Designing an antibody against a Streptomyces DUF6082 family protein

The surface our antibody covers on this Streptomyces DUF6082 family protein is mostly helical. It offers a hydrophobic patch of leucine, phenylalanine, methionine and valine, bordered by serines and by a loop carrying both positive and negative charges. Every structure and binding effect we discuss comes from computation, with none measured in the laboratory.

The target sequence is: MQLLKANQLICTLSLRDRLGFVRDGDLPFFASMVMSSDVCRRYWNRFGDLRAQEAEGNERAEHFTRVLDQAARSHPQAQTTAA

The starting antibody Fv is: VH: QVQLVQSGAEVKKPGSSVKVSCKASGGSFSNSIISWVRQAPGQGLEWMGGIIVSLGGTNYAQKFQGRVTITADESTSTAYMELSSLRSEDTAVYYCARSIGPLFGPAFGVWGQGTTVTVSS VL: QSVLTQPPSVSEAPRQRVTISCSGSSSDFEDDSVNWYQQLPGKAPKLLIYYNNKRPSGVSDRFSGSKSGTSASLAISGLQSEDEADYYCAAPDRSRNEYVFGGGTQLTVL

The predicted pose of the binder on its target:
Amino acid sequence: MQLLKANQLICTLSLRDRLGFVRDGDLPFFASMVMSSDVCRRYWNRFGDLRAQEAEGNERAEHFTRVLDQAARSHPQAQTTAA
Amino acid sequence: QVQLVQSGAEVKKPGSSVKVSCKASGGSFSNSIISWVRQAPGQGLEWMGGIIVSLGGTNYAQKFQGRVTITADESTSTAYMELSSLRSEDTAVYYCARSIGPLFGPAFGVWGQGTTVTVSS
Amino acid sequence: QSVLTQPPSVSEAPRQRVTISCSGSSSDFEDDSVNWYQQLPGKAPKLLIYYNNKRPSGVSDRFSGSKSGTSASLAISGLQSEDEADYYCAAPDRSRNEYVFGGGTQLTVL
Repeated sequence: MQLLKANQLICTLSLRDRLGFVRDGDLPFFASMVMSSDVCRRYWNRFGDLRAQEAEGNERAEHFTRVLDQAARSHPQAQTTAA
Repeated sequence: QVQLVQSGAEVKKPGSSVKVSCKASGGSFSNSIISWVRQAPGQGLEWMGGIIVSLGGTNYAQKFQGRVTITADESTSTAYMELSSLRSEDTAVYYCARSIGPLFGPAFGVWGQGTTVTVSS
Repeated sequence: QSVLTQPPSVSEAPRQRVTISCSGSSSDFEDDSVNWYQQLPGKAPKLLIYYNNKRPSGVSDRFSGSKSGTSASLAISGLQSEDEADYYCAAPDRSRNEYVFGGGTQLTVL
């Protein structure tokens, strides 16, 4: 249930980003909030590479994945505790 | 009608903590961003932090990092802000505010009525 | 650290048009969403403009927003006495992961 909720949240953000409802300057702010959640970081550790693979060939989706990945890697608990 | 209703006024001593509640009614609560914004007497608006209600993702202003905790309870549609180690300069009106849609820009379209917190010795 | 700079006050006659500026301190501001809030005396803030130039449902078309480079503007046409309020711009600060308000502008309708 928790990983399903994380997937739903990240998919919602991804959809809004693809539809032009998220400006480039706003995405890092949202990504930081998402990745402050332990569950979302665990989700990203397990499925982030798959999402990056799915994004290949789509510039907007590649940008989205890079921003979320940067937010996940930059979080203090990601640097001191395993996901 | 979407509404945010906050808990009542509080008078606190320096060094104590306060926890303000913000109950949402009408409209979606999940995937909303709830922010806490304060305003000292005669001063401007100051963002304290915010939460994505689903799964509890938060950002905090550096000024309040370590003293503020923002939480949400989806089952009661209620967000909370707790500020610890209170000082006289924390005397302010504290507002909660909700994003205009699920993760829709950091724009806050619905505001609570405000909660006055007075910190005095 | 981003700073949003607004003039402390502006004034203009009834029925006229006024603009309130909001300047960002870095080029990152160009990519940010700028929002505008009105605060009437003794009231909670109210969202007037989001996403630089969009109006929420129920906000008069006398209010408009624009943004160019590191500067954003709120324009109010057909000024009325009930427009006397404090006006705040706001935007995210991606370097600190914070939401930042400008210092506020007090509008007087003479």

Antibody residues carry H: for the heavy chain or L: for the light chain, and target residues have no prefix. Numbering runs sequentially along each chain. Each mutant is made from the best design so far and compared with it.

We begin in CDR-L3, where L:P92 rests against the target's D26 and F29. What happens when L:P92Y puts an aromatic ring there? The mutant is neither a better nor a poorer predicted binder, so we keep the starting design. Tyrosine touches P28 and F29, but H:W47 loses F29 and H:N59 loses S32. Gains and losses appear to cancel.

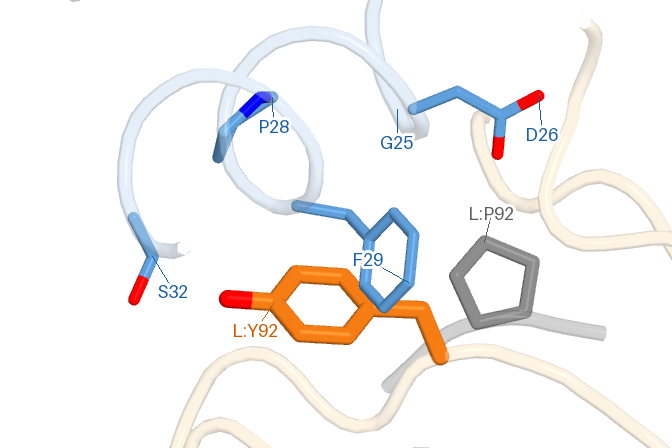
L:P92Y is shown near D26, P28 and F29, with the old side chain gray, the new one orange and target residues blue. The close-ups each come from a single predicted structure, whose polar contacts are dashed; a bond that most other predictions lack is treated as absent in the text.

In CDR-L2, L:N52 only grazes R23 of the target's loop. What would you expect from L:N52D? This is a better predicted binder, and it becomes the best design so far. The aspartate forms a salt bridge with R23, and L:S33 now packs against that arginine too. Since aspartate is about the size of asparagine, the added negative charge is the likely cause.

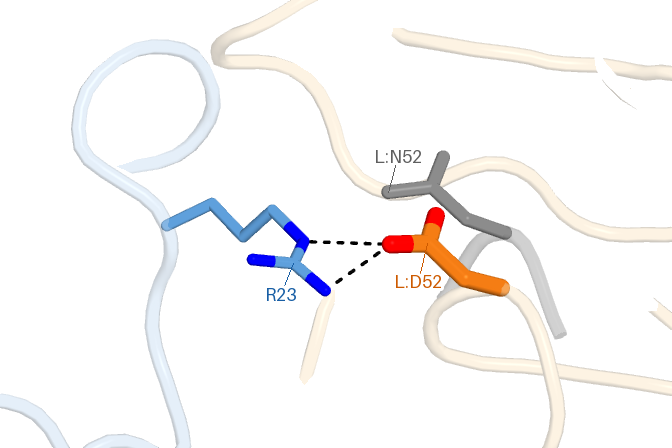
L:N52D is shown beside the target's R23.

With L:N52D carried forward, turn to CDR-H2, where H:G57 lightly brushes M33, S36 and S37. How does H:G57N fare? It gives a poorer predicted binder, and glycine stays. Asparagine hydrogen-bonds to the V34 backbone and touches S37, but H:I52 loses V34, while H:L55 loses both L9 and its backbone hydrogen bond to S37. The new contacts seem to come at the neighbours' expense.

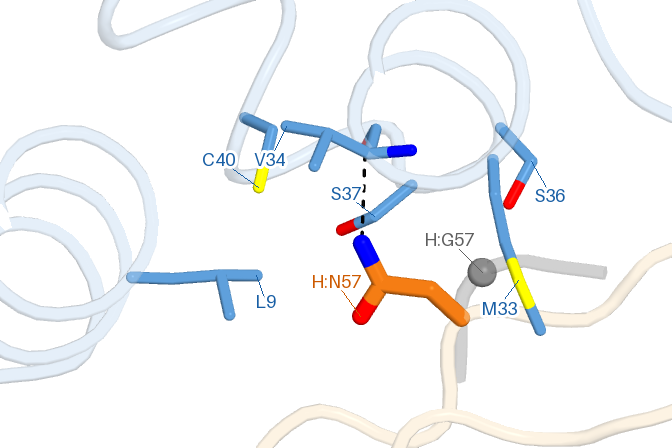
H:G57N is shown with M33, V34, S36 and S37.

Nearby, H:I52 lies against the hydrophobic trio L9, M33 and V34. Does H:I52Y change anything? Predicted binding is about the same, and we keep isoleucine. Tyrosine holds L9 and M33 but gives up V34, suggesting that its ring can do much the same nonpolar job.

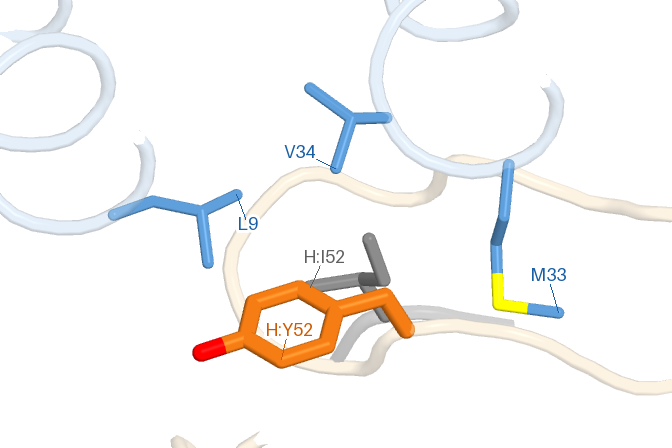
H:I52Y is shown among L9, M33 and V34.

H:T58 hydrogen-bonds to S36 through its backbone. What follows when H:T58V trades its hydroxyl for a methyl group? We get a comparable predicted binder and leave threonine in place. The bond to S36 survives, presumably because it never needed the side chain. H:N59 loses its bond to the F29 backbone at no evident cost.

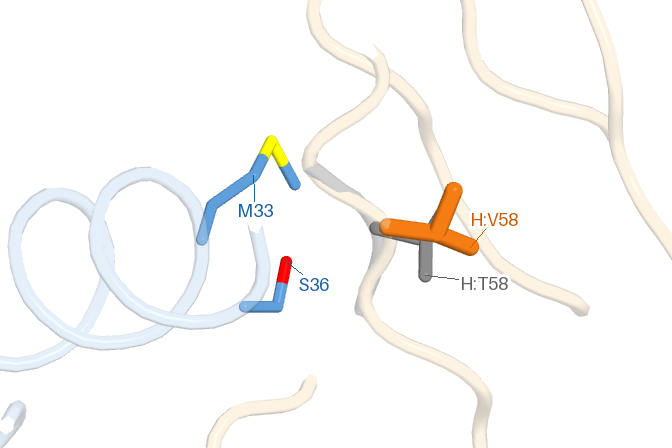
H:T58V is shown next to M33 and S36.

What about H:G57T, which puts a branched polar residue where glycine skims M33, S36 and S37? The mutant is a far poorer predicted binder and is set aside. Its complex cannot be modelled reliably, so there are no contacts to interpret. Branching close to the backbone may strain the loop, but that is conjecture.

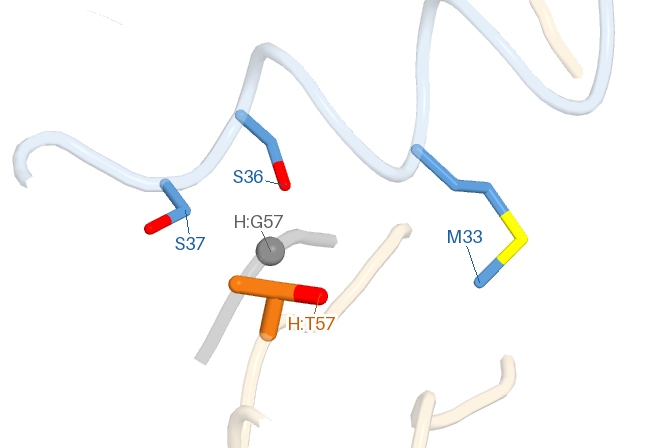
The site of H:G57T is shown with M33, S36 and S37.

Return to L:P92, the proline against D26 and F29. How does the design respond to L:P92E? It becomes a much poorer predicted binder, so proline remains. Glutamate still touches both residues, but brings a negative charge close to that of D26. Because uncharged tyrosine is tolerated here, repulsion is a likelier explanation than the loss of proline's rigidity.

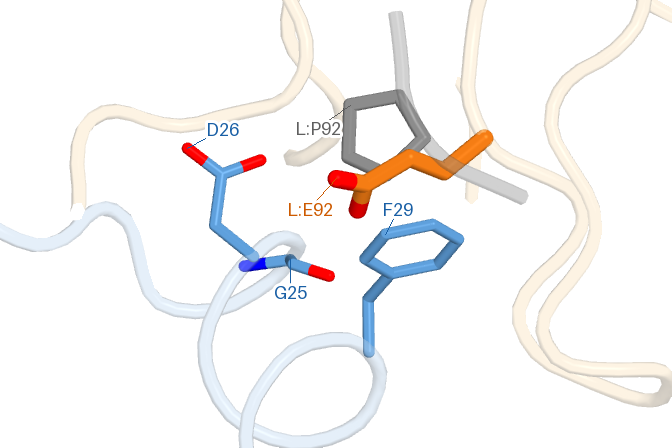
L:P92E is shown near G25, D26 and F29.

Serine is among the smallest replacements for glycine. What does H:G57S do at that faint contact with M33, S36 and S37? A far poorer predicted binder results, and we discard it. Serine bonds to the M33 backbone and touches S36 and S37, while H:I52 loses L9 and H:L55 loses K5 and A6. Size alone cannot explain this, since the larger asparagine costs less. Perhaps the loop needs a backbone conformation that glycine adopts easily and asparagine can approximate.

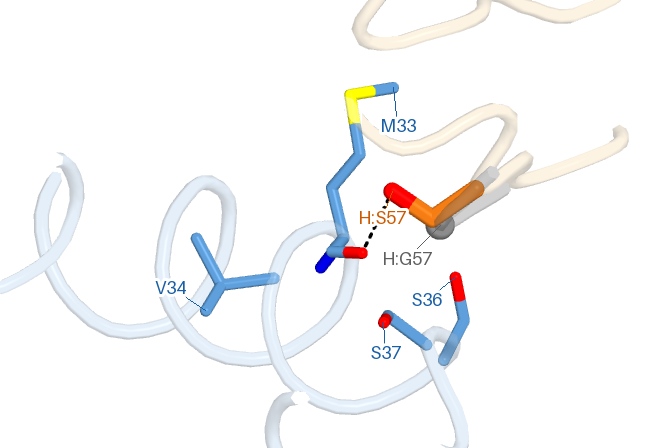
H:G57S is shown alongside M33, V34, S36 and S37.

H:N59 hydrogen-bonds to S32 and the F29 backbone, and packs against S32 and M33. What comes of giving it a broad ring with H:N59W? This mutant is a poorer predicted binder and is not kept. Tryptophan retains only M33, and the contacts of H:I33 with F30, H:W47 with F29 and H:I52 with V34 disappear. It probably both sacrifices a polar fit and crowds its neighbours.

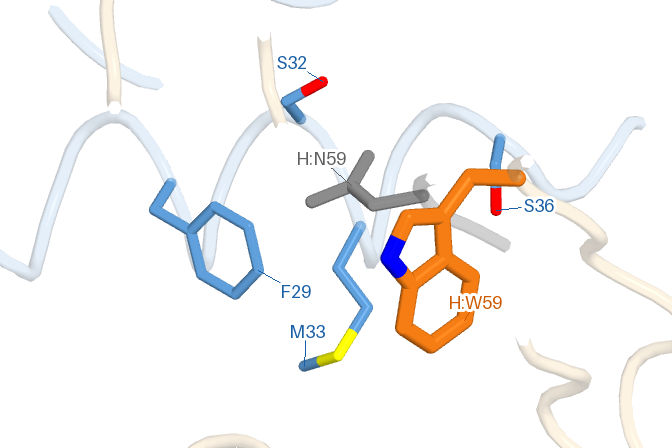
H:N59W is shown with F29, S32, M33 and S36.

Another glycine, H:G50, scarcely reaches M33. Where does H:G50Y leave us? Predicted binding hardly moves, so the design stays as it is. Tyrosine packs against M33, but H:I33 loses F30, H:W47 loses F29 and H:I52 loses L9. The added packing may simply make up for what it displaces.

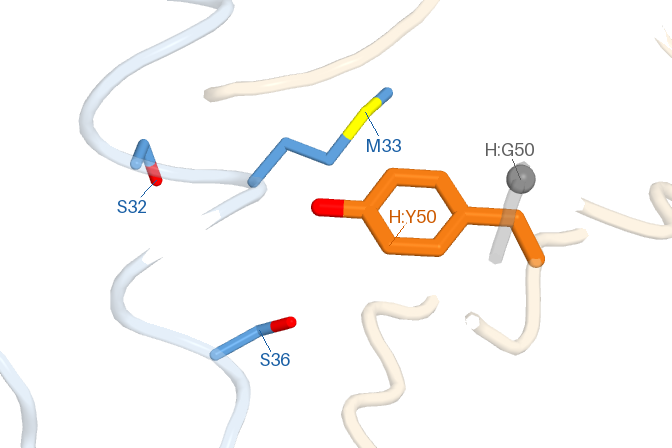
H:G50Y is shown near S32, M33 and S36.

Consider again H:N59, with its hydrogen bonds to F29 and S32 and its packing against S32 and M33. How does a long, charged donor compare in H:N59K? The lysine version is a poorer predicted binder, and asparagine stays. Lysine bonds to S32 and touches M33, but the F29 bond and S32 packing are gone, as is the bond from L:N97 to S32. Since H:T58V loses the F29 bond harmlessly, the overall fit around S32 probably matters more than that single bond.

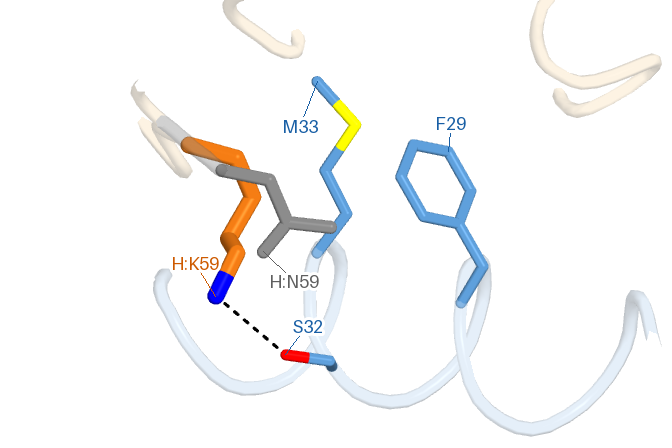
H:N59K is shown beside F29, S32 and M33.

In CDR-L1, L:S33 touches R23 and hydrogen-bonds to D26 through both backbone and side chain. What is your guess for L:S33H? It makes a poorer predicted binder, and we keep serine. Histidine preserves the R23 contact and one bond to D26, but the backbone bond is lost, and H:L103 and H:P106 both leave F30. The bulkier ring likely prevents the close approach that serine allows.

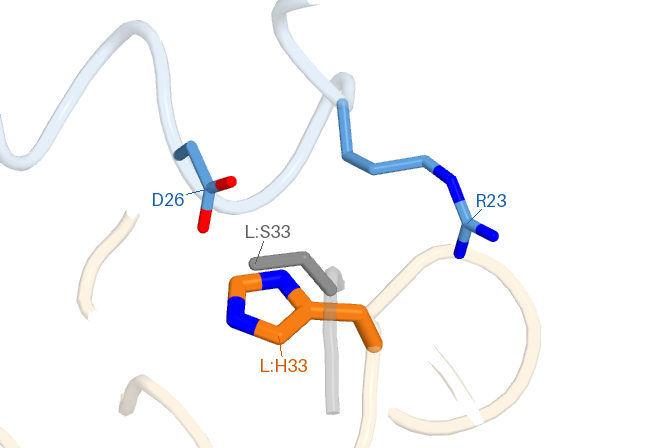
L:S33H is shown with R23 and D26.

H:I52L moves a branch in the side chain that meets L9, M33 and V34. Does the interface notice? The two designs are about equal as predicted binders, and isoleucine is retained. Leucine touches the same three residues, with no contacts changed elsewhere. Together with the tyrosine result, this suggests that nonpolar surface matters more here than exact shape.

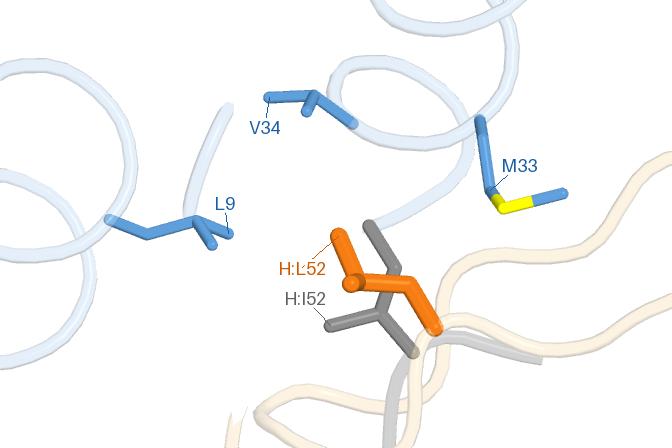
H:I52L is shown against L9, M33 and V34.

Suppose the glycine at the edge of M33, S36 and S37 becomes hydrophobic. What does H:G57L give? It gives a far poorer predicted binder, which we drop. No dependable model of the complex emerges, so contacts cannot tell us why. The result is consistent with a loop that relies on glycine's flexibility or lack of a side chain.

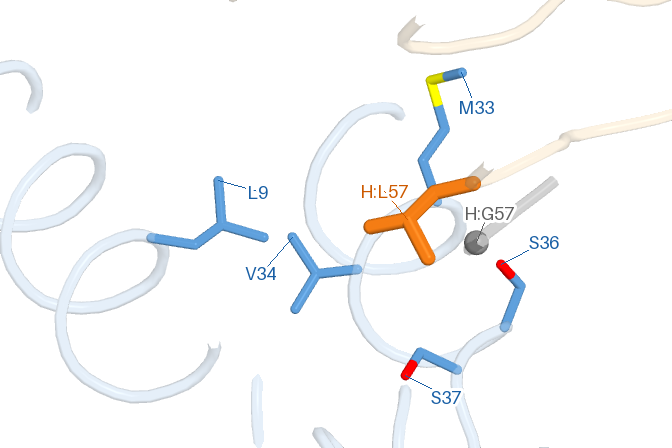
The site of H:G57L is shown with L9, M33, V34, S36 and S37.

L:D31 and the target's G25 share a hydrogen bond between their backbones. What is the effect of L:D31Y? Predicted binding is essentially unchanged, and aspartate stays. Tyrosine makes the same bond, which probably explains why such a different side chain is accepted.

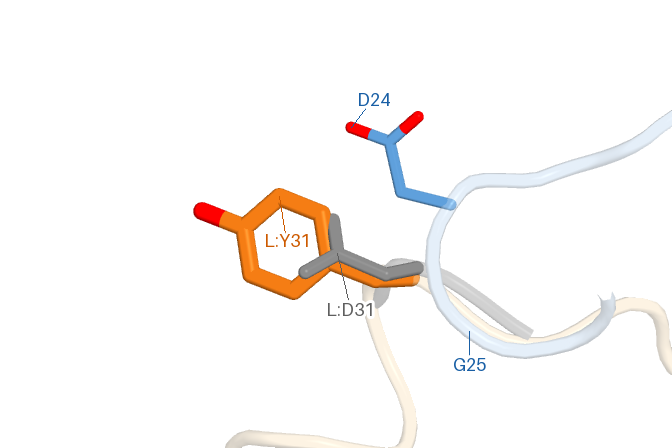
L:D31Y is shown next to D24 and G25.

Recall that L:S33 bonds twice to the acidic D26 and leans on R23. What happens with a positive charge there, in L:S33K? The mutant is a much poorer predicted binder and goes no further. Lysine forms no salt bridge with D26, loses both hydrogen bonds and keeps only its contact with R23, which is also positive. Serine, histidine and lysine make two, one and no bonds to D26, and their ranking suggests that those bonds matter.

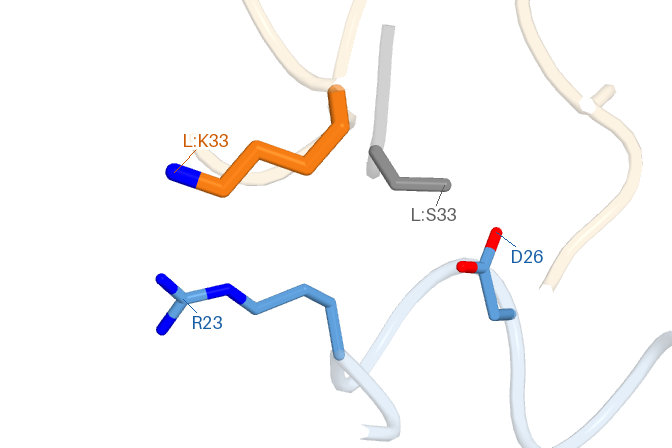
L:S33K is shown near R23 and D26.

In CDR-H3, H:G105 makes only glancing contact with F21, D26 and F30. How does H:G105I turn out? It is a better predicted binder and becomes the best design so far. Isoleucine itself merely brushes R16 and F30, so its own contacts do not explain the gain. Next door, however, H:F104 now packs against L9, T12 and L13, while H:L103 gives up L9 and L13 and H:L55 leaves L9. The mutation may reshape the loop so that the phenylalanine settles onto the hydrophobic patch.

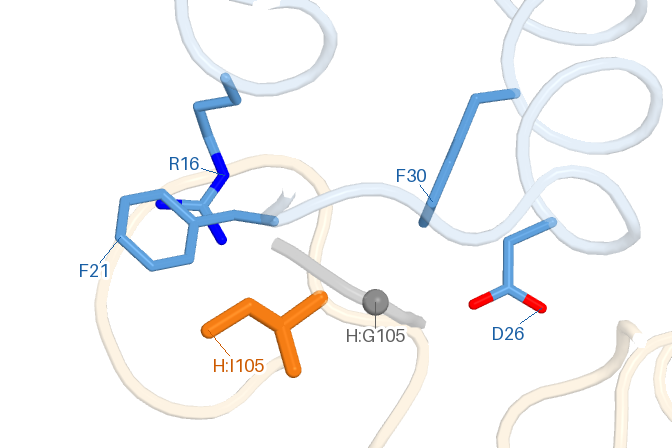
H:G105I is shown with R16, F21, D26 and F30.

The best design overall is therefore L:N52D + H:G105I. It is a far better predicted binder than the starting antibody, and its interface is modelled with confidence.

Its sequence is: VH: QVQLVQSGAEVKKPGSSVKVSCKASGGSFSNSIISWVRQAPGQGLEWMGGIIVSLGGTNYAQKFQGRVTITADESTSTAYMELSSLRSEDTAVYYCARSIGPLFIPAFGVWGQGTTVTVSS VL: QSVLTQPPSVSEAPRQRVTISCSGSSSDFEDDSVNWYQQLPGKAPKLLIYYDNKRPSGVSDRFSGSKSGTSASLAISGLQSEDEADYYCAAPDRSRNEYVFGGGTQLTVL

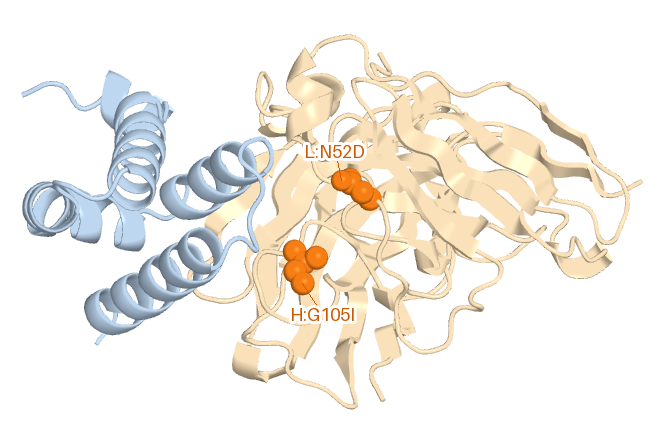
The whole final complex is shown with the target pale blue, the antibody pale orange and the side chains of L:N52D + H:G105I as orange spheres.

So what does this target want from a binder? The predictions favor nonpolar cover for its helical patch, supplied by H:F104 over L9, T12, L13, F30 and V34, with H:I33, H:W47, H:I52 and H:L55 covering the same patch and its edges. Isoleucine is preferred to glycine at H:105, apparently for its effect on the loop. At H:52, isoleucine, leucine and tyrosine serve about equally.

Around that patch, the predictions favor short polar side chains matched to their partners: aspartate at L:52 for R23, serine at L:33 for D26, and asparagine at H:59 for S32 and the nearby backbone. H:58 and L:31 bond through their own backbones and tolerate the replacements tried, as H:50 and L:92 tolerate tyrosine, all without predicted gain.

The predictions argue against a negative charge at L:92 beside D26, against long or bulky side chains at L:33 and H:59, and against replacing the glycine at H:57, where every alternative tried lowers predicted binding, even when it adds contacts of its own.